Mutating a nanobody against a DUF3263 domain-containing protein

This site asks a binder to satisfy mixed chemistry in a small space. Helices and loops of the target, a DUF3263 domain-containing protein from Microbacteriaceae, present acidic and basic side chains beside hydrophobic ones and exposed backbone. A binder has to cover the nonpolar surface without stranding the neighbouring charges.

Target sequence: MVAQPQYSSSPGDDLPEREQRILAFERQWWRHVGAKEDAIRSEFGLSAARYYQLLNAVIDLPAAVRHDPMLVRRLLRARDARTSARAAREFRTLPHDQESND

Starting nanobody sequence: QVQLQESGGGLVQAGGSLRLSCKASGITLSRYVTTWYRQAPGKERELVALISVFDDTNTVDSVKGRFTISRDNVQNTVYLEMNNLKPEDTAVYYCNANNKALGLNYWGQGTQVTVSS

Structure prediction before any mutation:
């Protein structure tokens, strides 16, 4: 039987084990949302909503950036892009959407 | 050796209470999703309650408000507190510990709960 993974043994690695598991889960390549949500339930015992709430909090931790800087920066950029896209959609619902190409 | 040992089952009258325990050895339960299942004779095993690796809990609608799952990390034990028991709660109750990341899945042998009217 393989020993349980060690998550917390490097210099500067002060991210708690449970948060490390969230980042390790995000390193995986997920092709479909449904498969990812099933895996969230089986790995963590969480709803998707609760998981993303936790993930959102984890990627704001300075310890998370120290733990996996490339992943965390990518996740922060993805969150920022979703926020910007949502704001742009809300702005576009104003009457100016009828402009002519002439 | 990994073992899950359920205890606390027995015979109780309707309206009564029981507390089941699932004590683990060889693993640390807080690293596992721990689930109570039950199986009545002739029926399929069904999920009853679950505690996540982040201590979030969930119970099925049929026992919501009557059953509570909890974990004691010092005793390495997960509990199922069952109140206002009904005859339809009669079943063998099983503890399951699952860590999908490691491909590890463990079951206890079960404890019988019998609720008489």
């Amino acid at each position: 039987m393989v020993a349980q993974p060690q998550y917390s043994s490097s210099p500067g690695d002060d991210l708690p084990e449970r948060e490390q598991r969230i980042l390790a889960f995000e390193r995986q390549w997920w092709r479909h949302v449904g498969a990812k949500e099933d895996a969230i339930r089986s790995e963590f015992g969480l709803s998707a909503a609760r998981y993303y709430q936790l993930l959102n909090a984890v990627i704001d931790l300075p310890a998370a950036v120290r733990h996996d800087p490339m992943l965390v920066r990518r996740l922060l950029r993805a969150r920022d892009a979703r926020t910007s896209a949502r704001a742009a959609r809300e702005f576009r619902t104003l009457p100016h959407d009828q402009e002519s190409n002439d | 050796q990994v073992q899950l040992q359920e205890s606390g089952g027995g015979l109780v009258q309707a309206g009564g209470s029981l507390r089941l325990s699932c004590k683990a050895s060889g693993i640390t339960l807080s690293r596992y999703v721990t689930t109570w299942y039950r199986q009545a004779p002739g029926k399929e095993r069904e999920l009853v309650a679950l505690i996540s690796v982040f201590d979030d809990t969930n119970t099925v609608d049929s026992v919501k408000g009557r059953f509570t799952i909890s974990r004691d990390n010092v005793q390495n034990t997960v509990y199922l507190e069952m109140n206002n028991l009904k005859p339809e709660d009669t079943a063998v109750y099983y503890c399951n510990a699952n860590n999908k990341a490691l491909g590890l899945n463990y079951w206890g042998q079960g404890t019988q709960v019998t609720v008489s009217s």

All structures here are computed, and each outcome comes from comparing predicted interfaces, with nothing measured. Numbering runs sequentially along each chain and follows no antibody scheme. Each variant is made from the running best, initially the starting nanobody, and compared with it.

1. The first mutation is V to D at position 33, in CDR1, where the valine rests against target F44 and G45. Predicted affinity falls sharply, and the variant has no reliable docked arrangement. The likely cost is stripping water from a carboxylate to press it against an aromatic ring and backbone.

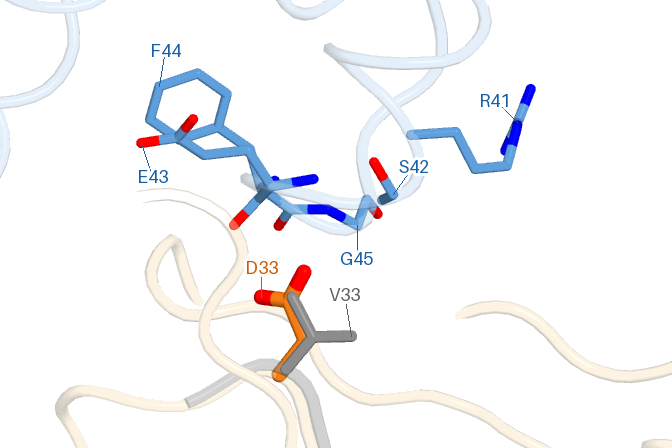
V to D at position 33, laid onto the earlier design's pose near target F44 and G45, with the old side chain gray, the new one orange and target residues blue. These views use one predicted model apiece and draw its polar contacts as dashes; the description keeps to bonds found in a majority of the models.

2. Binder R31, also in CDR1, forms a salt bridge with target E17, a hydrogen bond to Q4 and a backbone hydrogen bond to R21. Mutating R to F at position 31 is predicted to be deleterious. The ring lies against E17 and the backbone bond survives, but the salt bridge and Q4 bond are gone. Nonpolar contact seems a poor substitute for charge pairing here.

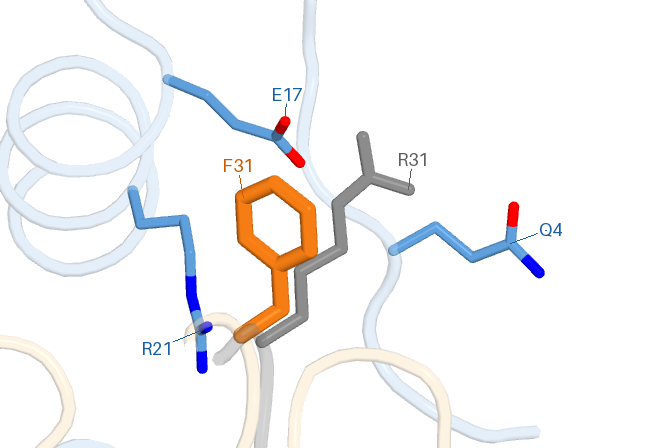
R to F at position 31, with target Q4, E17 and R21.

3. In CDR3, K to R at position 100 replaces a lysine that leans on target S42. Predicted affinity rises, and the variant becomes the running best. The arginine contacts target A39, S42 and E43, hydrogen-bonding to S42 and forming a salt bridge with E43. The charge is unchanged, so the gain probably comes from the reach and spread-out donors of the guanidinium group.

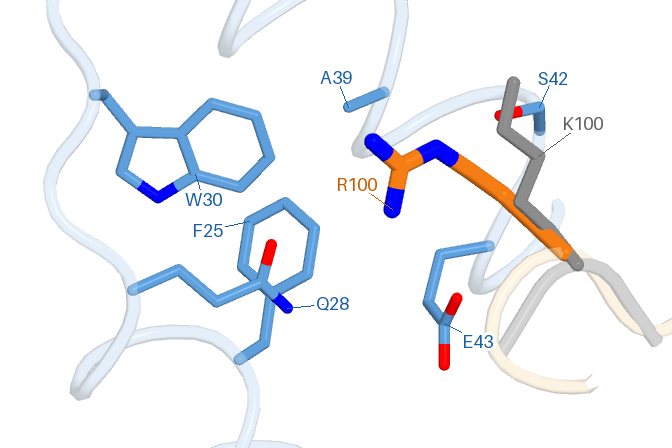
K to R at position 100, with target A39, S42 and E43.

4. Binder D56, in CDR2, touches target L46 and forms a salt bridge with R50. With D to Y at position 56, predicted affinity drops steeply. The complex cannot be modelled with confidence, plausibly because tyrosine removes the countercharge for R50 while adding a bulky ring.

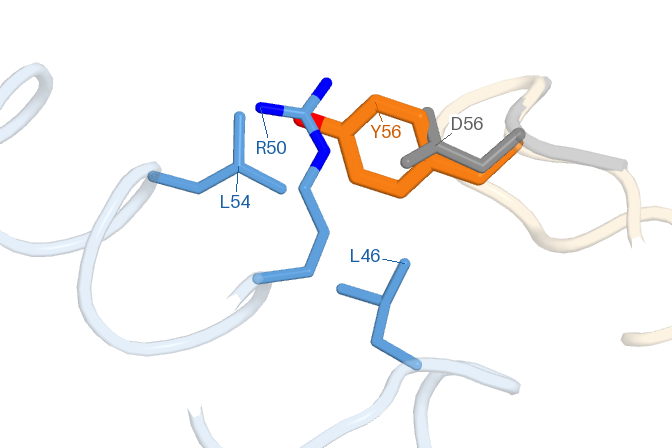
D to Y at position 56, laid onto the earlier design's pose near target L46, R50 and L54.

5. R to G at position 100 removes the side chain that engages target A39, S42 and E43. The mutation is predicted to be strongly deleterious. Glycine makes only a backbone-to-backbone hydrogen bond with S42, while binder A101 trades its backbone bond to E43 for simple contact. The lost salt bridge and a looser loop could both contribute.

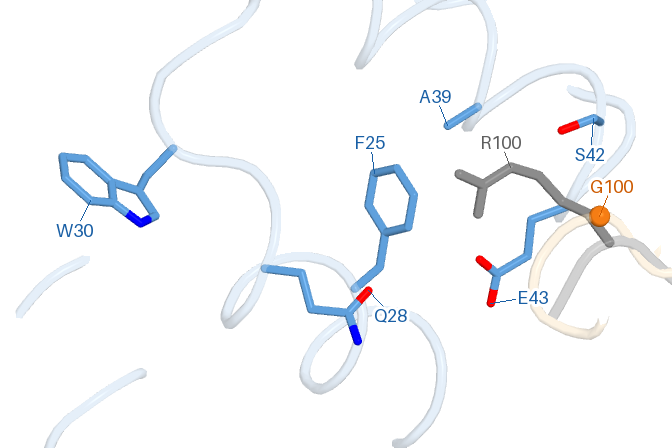
R to G at position 100, with target A39, S42 and E43.

6. R to I at position 100 puts a branched hydrocarbon in place of the same arginine, the partner of target S42 and E43. A large fall in predicted affinity follows, with no dependable binding geometry. Isoleucine can neither donate a side-chain hydrogen bond nor balance the acid, which may explain the result.

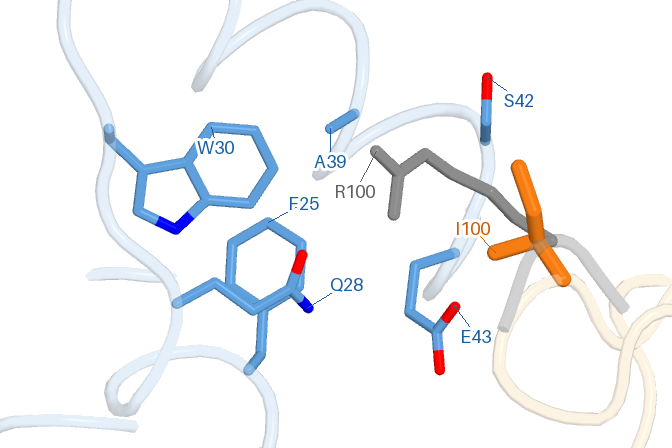
R to I at position 100, with target A39, S42 and E43.

7. Binder A101, in CDR3, hydrogen-bonds to target E43 through its backbone. Changing A to S at position 101 is predicted to be beneficial, and the serine joins R100 in the running best. The backbone bond stays and the hydroxyl adds its own bond to E43. A small donor appears to fit here without disturbing the loop.

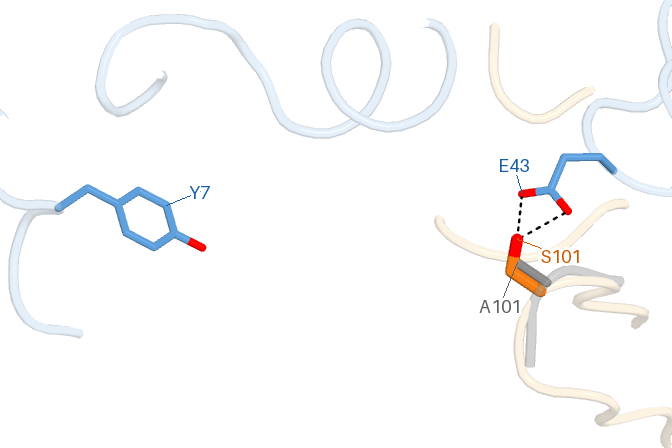
A to S at position 101, with target Y7 and E43.

8. R to F at position 100 replaces the arginine that lies along target A39 and S42 and pairs with E43. Predicted affinity falls. The ring touches only S42, and binder N98 loses its hydrogen bond to the S42 backbone. Taken with glycine and isoleucine, this suggests that filling space cannot replace arginine's polar contacts.

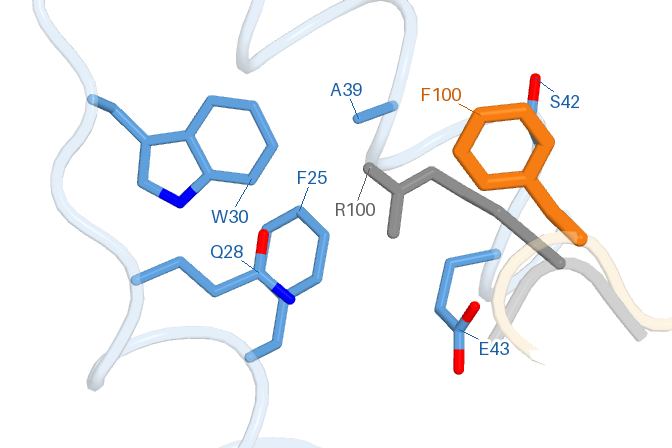
R to F at position 100, with target A39, S42 and E43.

9. Binder S52, in CDR2, sits against the target loop at G45 and L46. S to T at position 52 adds a methyl group and is predicted to be strongly deleterious. No trustworthy pose emerges. The branch may crowd the loop, although there is no reliable structure to confirm this.

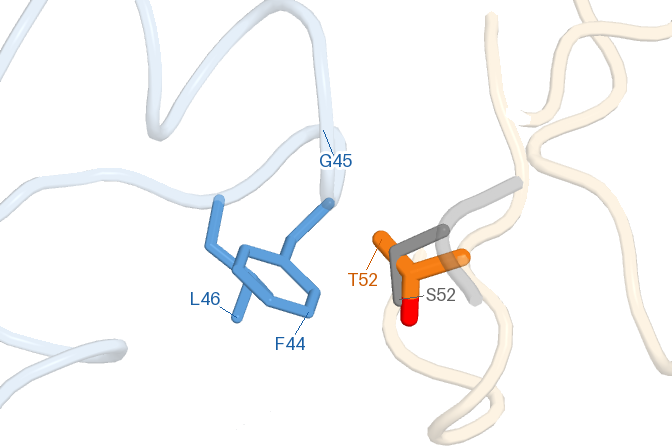
S to T at position 52, with target F44, G45 and L46.

10. S to A at position 52 instead takes the hydroxyl off the serine that meets target G45 and L46. Predicted affinity falls a long way. Alanine keeps both contacts, while binder N98 loses its bond to the target S42 backbone. The local contacts do not explain so large an effect.

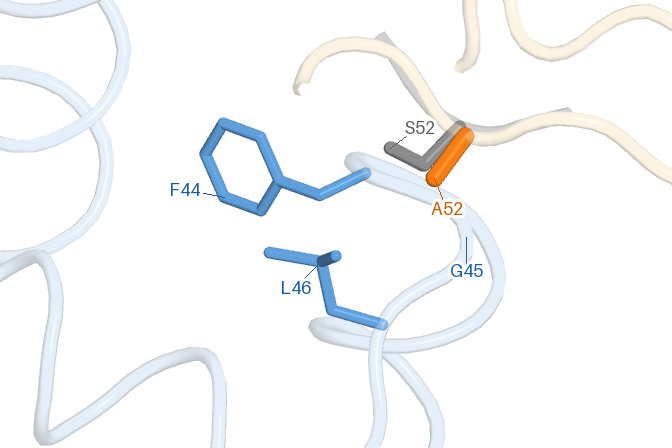
S to A at position 52, with target F44, G45 and L46.

11. The ring of binder F54, in CDR2, nestles among target R18, I22, F44 and L54. For F to V at position 54, the prediction is a large loss of affinity. Valine touches R18, L46 and L54 but misses I22 and F44. Binder V53 also loses its packing against R18, and D56 against R50. Valine is probably too short to fill the hydrophobic pocket and seat the loop.

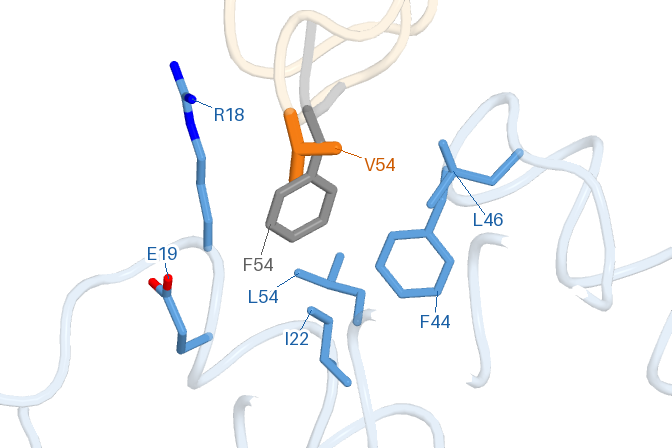
F to V at position 54, with target R18, I22, F44, L46 and L54.

12. S to D at position 101 replaces the serine whose backbone and hydroxyl both bond to target E43. This is predicted to be highly deleterious, and the nanobody's placement becomes uncertain. Repulsion is the likely cause, since a donor gives way to a carboxylate beside the target's own acid.

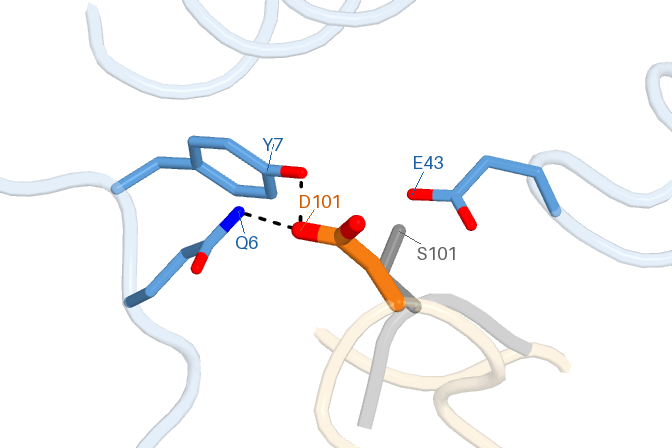
S to D at position 101, with target Q6, Y7 and E43.

13. In the running best, binder R31 lies against target E17, forms a salt bridge with it and bonds through its backbone to R21. R to K at position 31 is predicted to be neutral, so arginine stays. Lysine preserves the salt bridge and backbone bond. Set against the phenylalanine result, this suggests that positive charge matters more than the group carrying it.

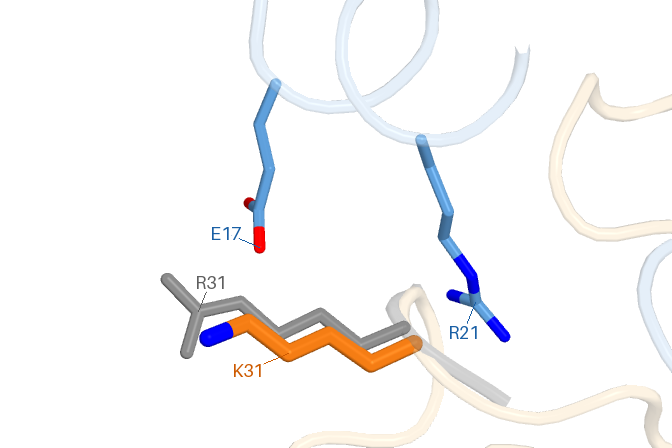
R to K at position 31, with target E17 and R21.

14. N to F at position 99, in CDR3, replaces an asparagine that only grazes target R21. Predicted affinity rises, and the mutation is carried forward with R100 and S101. The phenylalanine settles against target Y7 and R21. A flat ring suits both an aromatic neighbour and an arginine, and it probably covers surface that asparagine leaves unused.

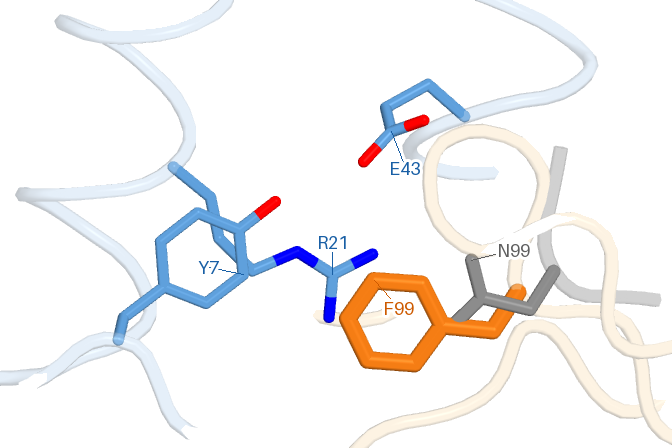
N to F at position 99, with target Y7, R21 and E43.

15. Binder I27, in CDR1, has no persistent contact with the target. I to V at position 27 leaves predicted affinity essentially unchanged and is not kept. Valine makes no lasting contact either, consistent with a position outside the interface.

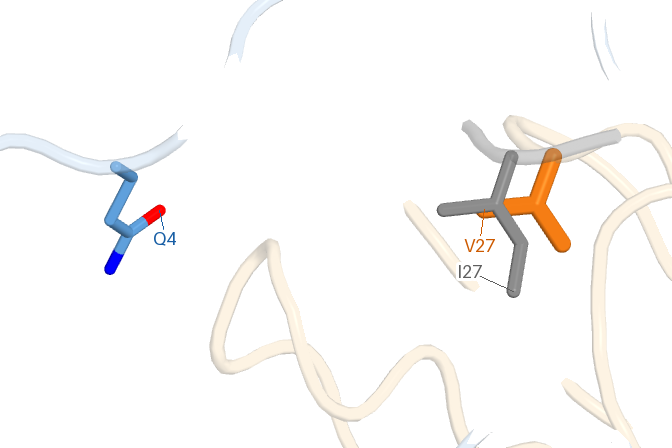
I to V at position 27, with target Q4.

16. F to Q at position 99 exchanges the ring lying against target Y7 and R21 for an amide. The mutation is predicted to be deleterious. Glutamine still reaches R21 but misses Y7, and binder R100 loses its salt bridge with E43. The ring may therefore help position its neighbour as well as making contacts of its own.

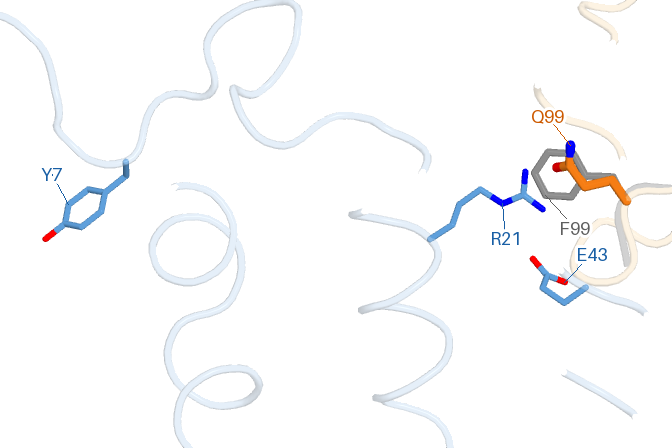
F to Q at position 99, with target Y7, R21 and E43.

17. Y to F at position 106 removes the hydroxyl from a CDR3 tyrosine that does not consistently touch the target. The predicted effect is neutral, and the running best keeps tyrosine. Phenylalanine also stays clear of the target, so the hydroxyl seems to contribute little.

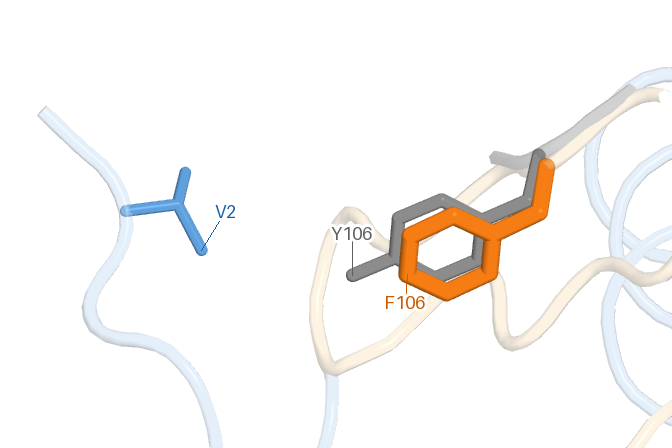
Y to F at position 106, with target V2.

18. S to G at position 52 deletes the side chain resting on target G45 and L46. Predicted affinity holds about level, and serine is retained. Glycine just brushes F44 and G45, while binder F54 gains contact with L46, perhaps in compensation. Binder N98 loses its bond to target S42, as it does with alanine, so neither that loss nor the missing hydroxyl readily explains the alanine result.

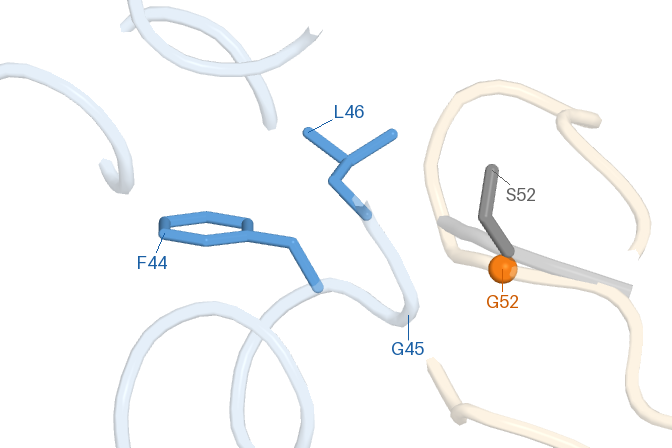
S to G at position 52, with target F44, G45 and L46.

19. D to P at position 56 replaces the aspartate that touches target L46 and pairs with R50. Predicted affinity falls heavily. Proline keeps only the L46 contact and the nanobody shifts, breaking the salt bridge from binder D55 to target R18 and the bond from binder N98 to the S42 backbone. As with tyrosine, the missing charge is a likely cause, and proline's rigid backbone may add to it.

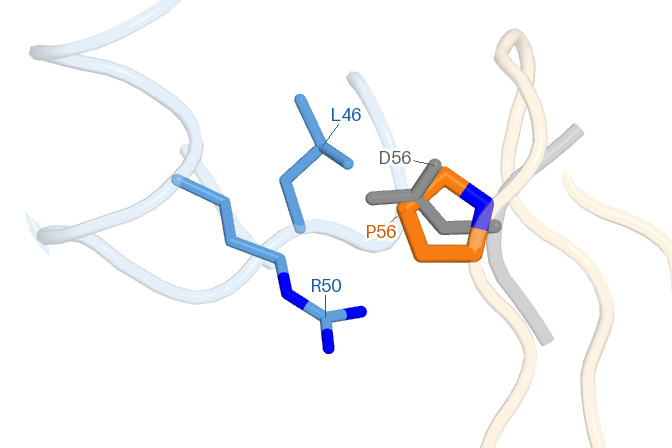
D to P at position 56, with target L46 and R50.

The best design overall is variant 14, which combines K to R at position 100, A to S at position 101 and N to F at position 99. Its interface is modelled with confidence, and its predicted affinity is far above that of the starting nanobody.

Final nanobody sequence: QVQLQESGGGLVQAGGSLRLSCKASGITLSRYVTTWYRQAPGKERELVALISVFDDTNTVDSVKGRFTISRDNVQNTVYLEMNNLKPEDTAVYYCNANFRSLGLNYWGQGTQVTVSS

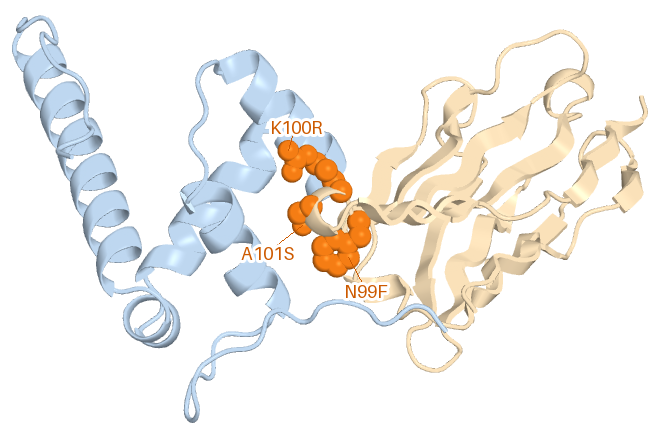
The whole final complex, with the target pale blue, the binder pale orange and the side chains that differ from the start as orange spheres.

For this target, the predictions favor a hydrophobic centre ringed by matched charges. Binder F54 supplies a large ring for the pocket of target R18, I22, F44 and L54, and V33 a nonpolar side chain against F44 and G45. Binder V53 adds a backbone pairing with F44. Around them, the favored arrangement has arginine or lysine at position 31 for target E17 and aspartate at position 56 for R50, with binder D55, never varied, pairing with R18.

In CDR3, where all the predicted gains lie, the preference is for an aromatic ring at position 99 against target Y7 and R21, arginine at position 100 for S42 and E43, and a small hydroxyl at position 101 that bonds to E43 and, in the final model, Y7. Position 52 accepts serine or glycine but neither alanine nor threonine, while positions 27 and 106 tolerate the conservative changes tried. The predictions argue against acids at positions 33 and 101, smaller or polar replacements for the rings at 54 and 99 respectively, and uncharged residues at 31, 56 and 100.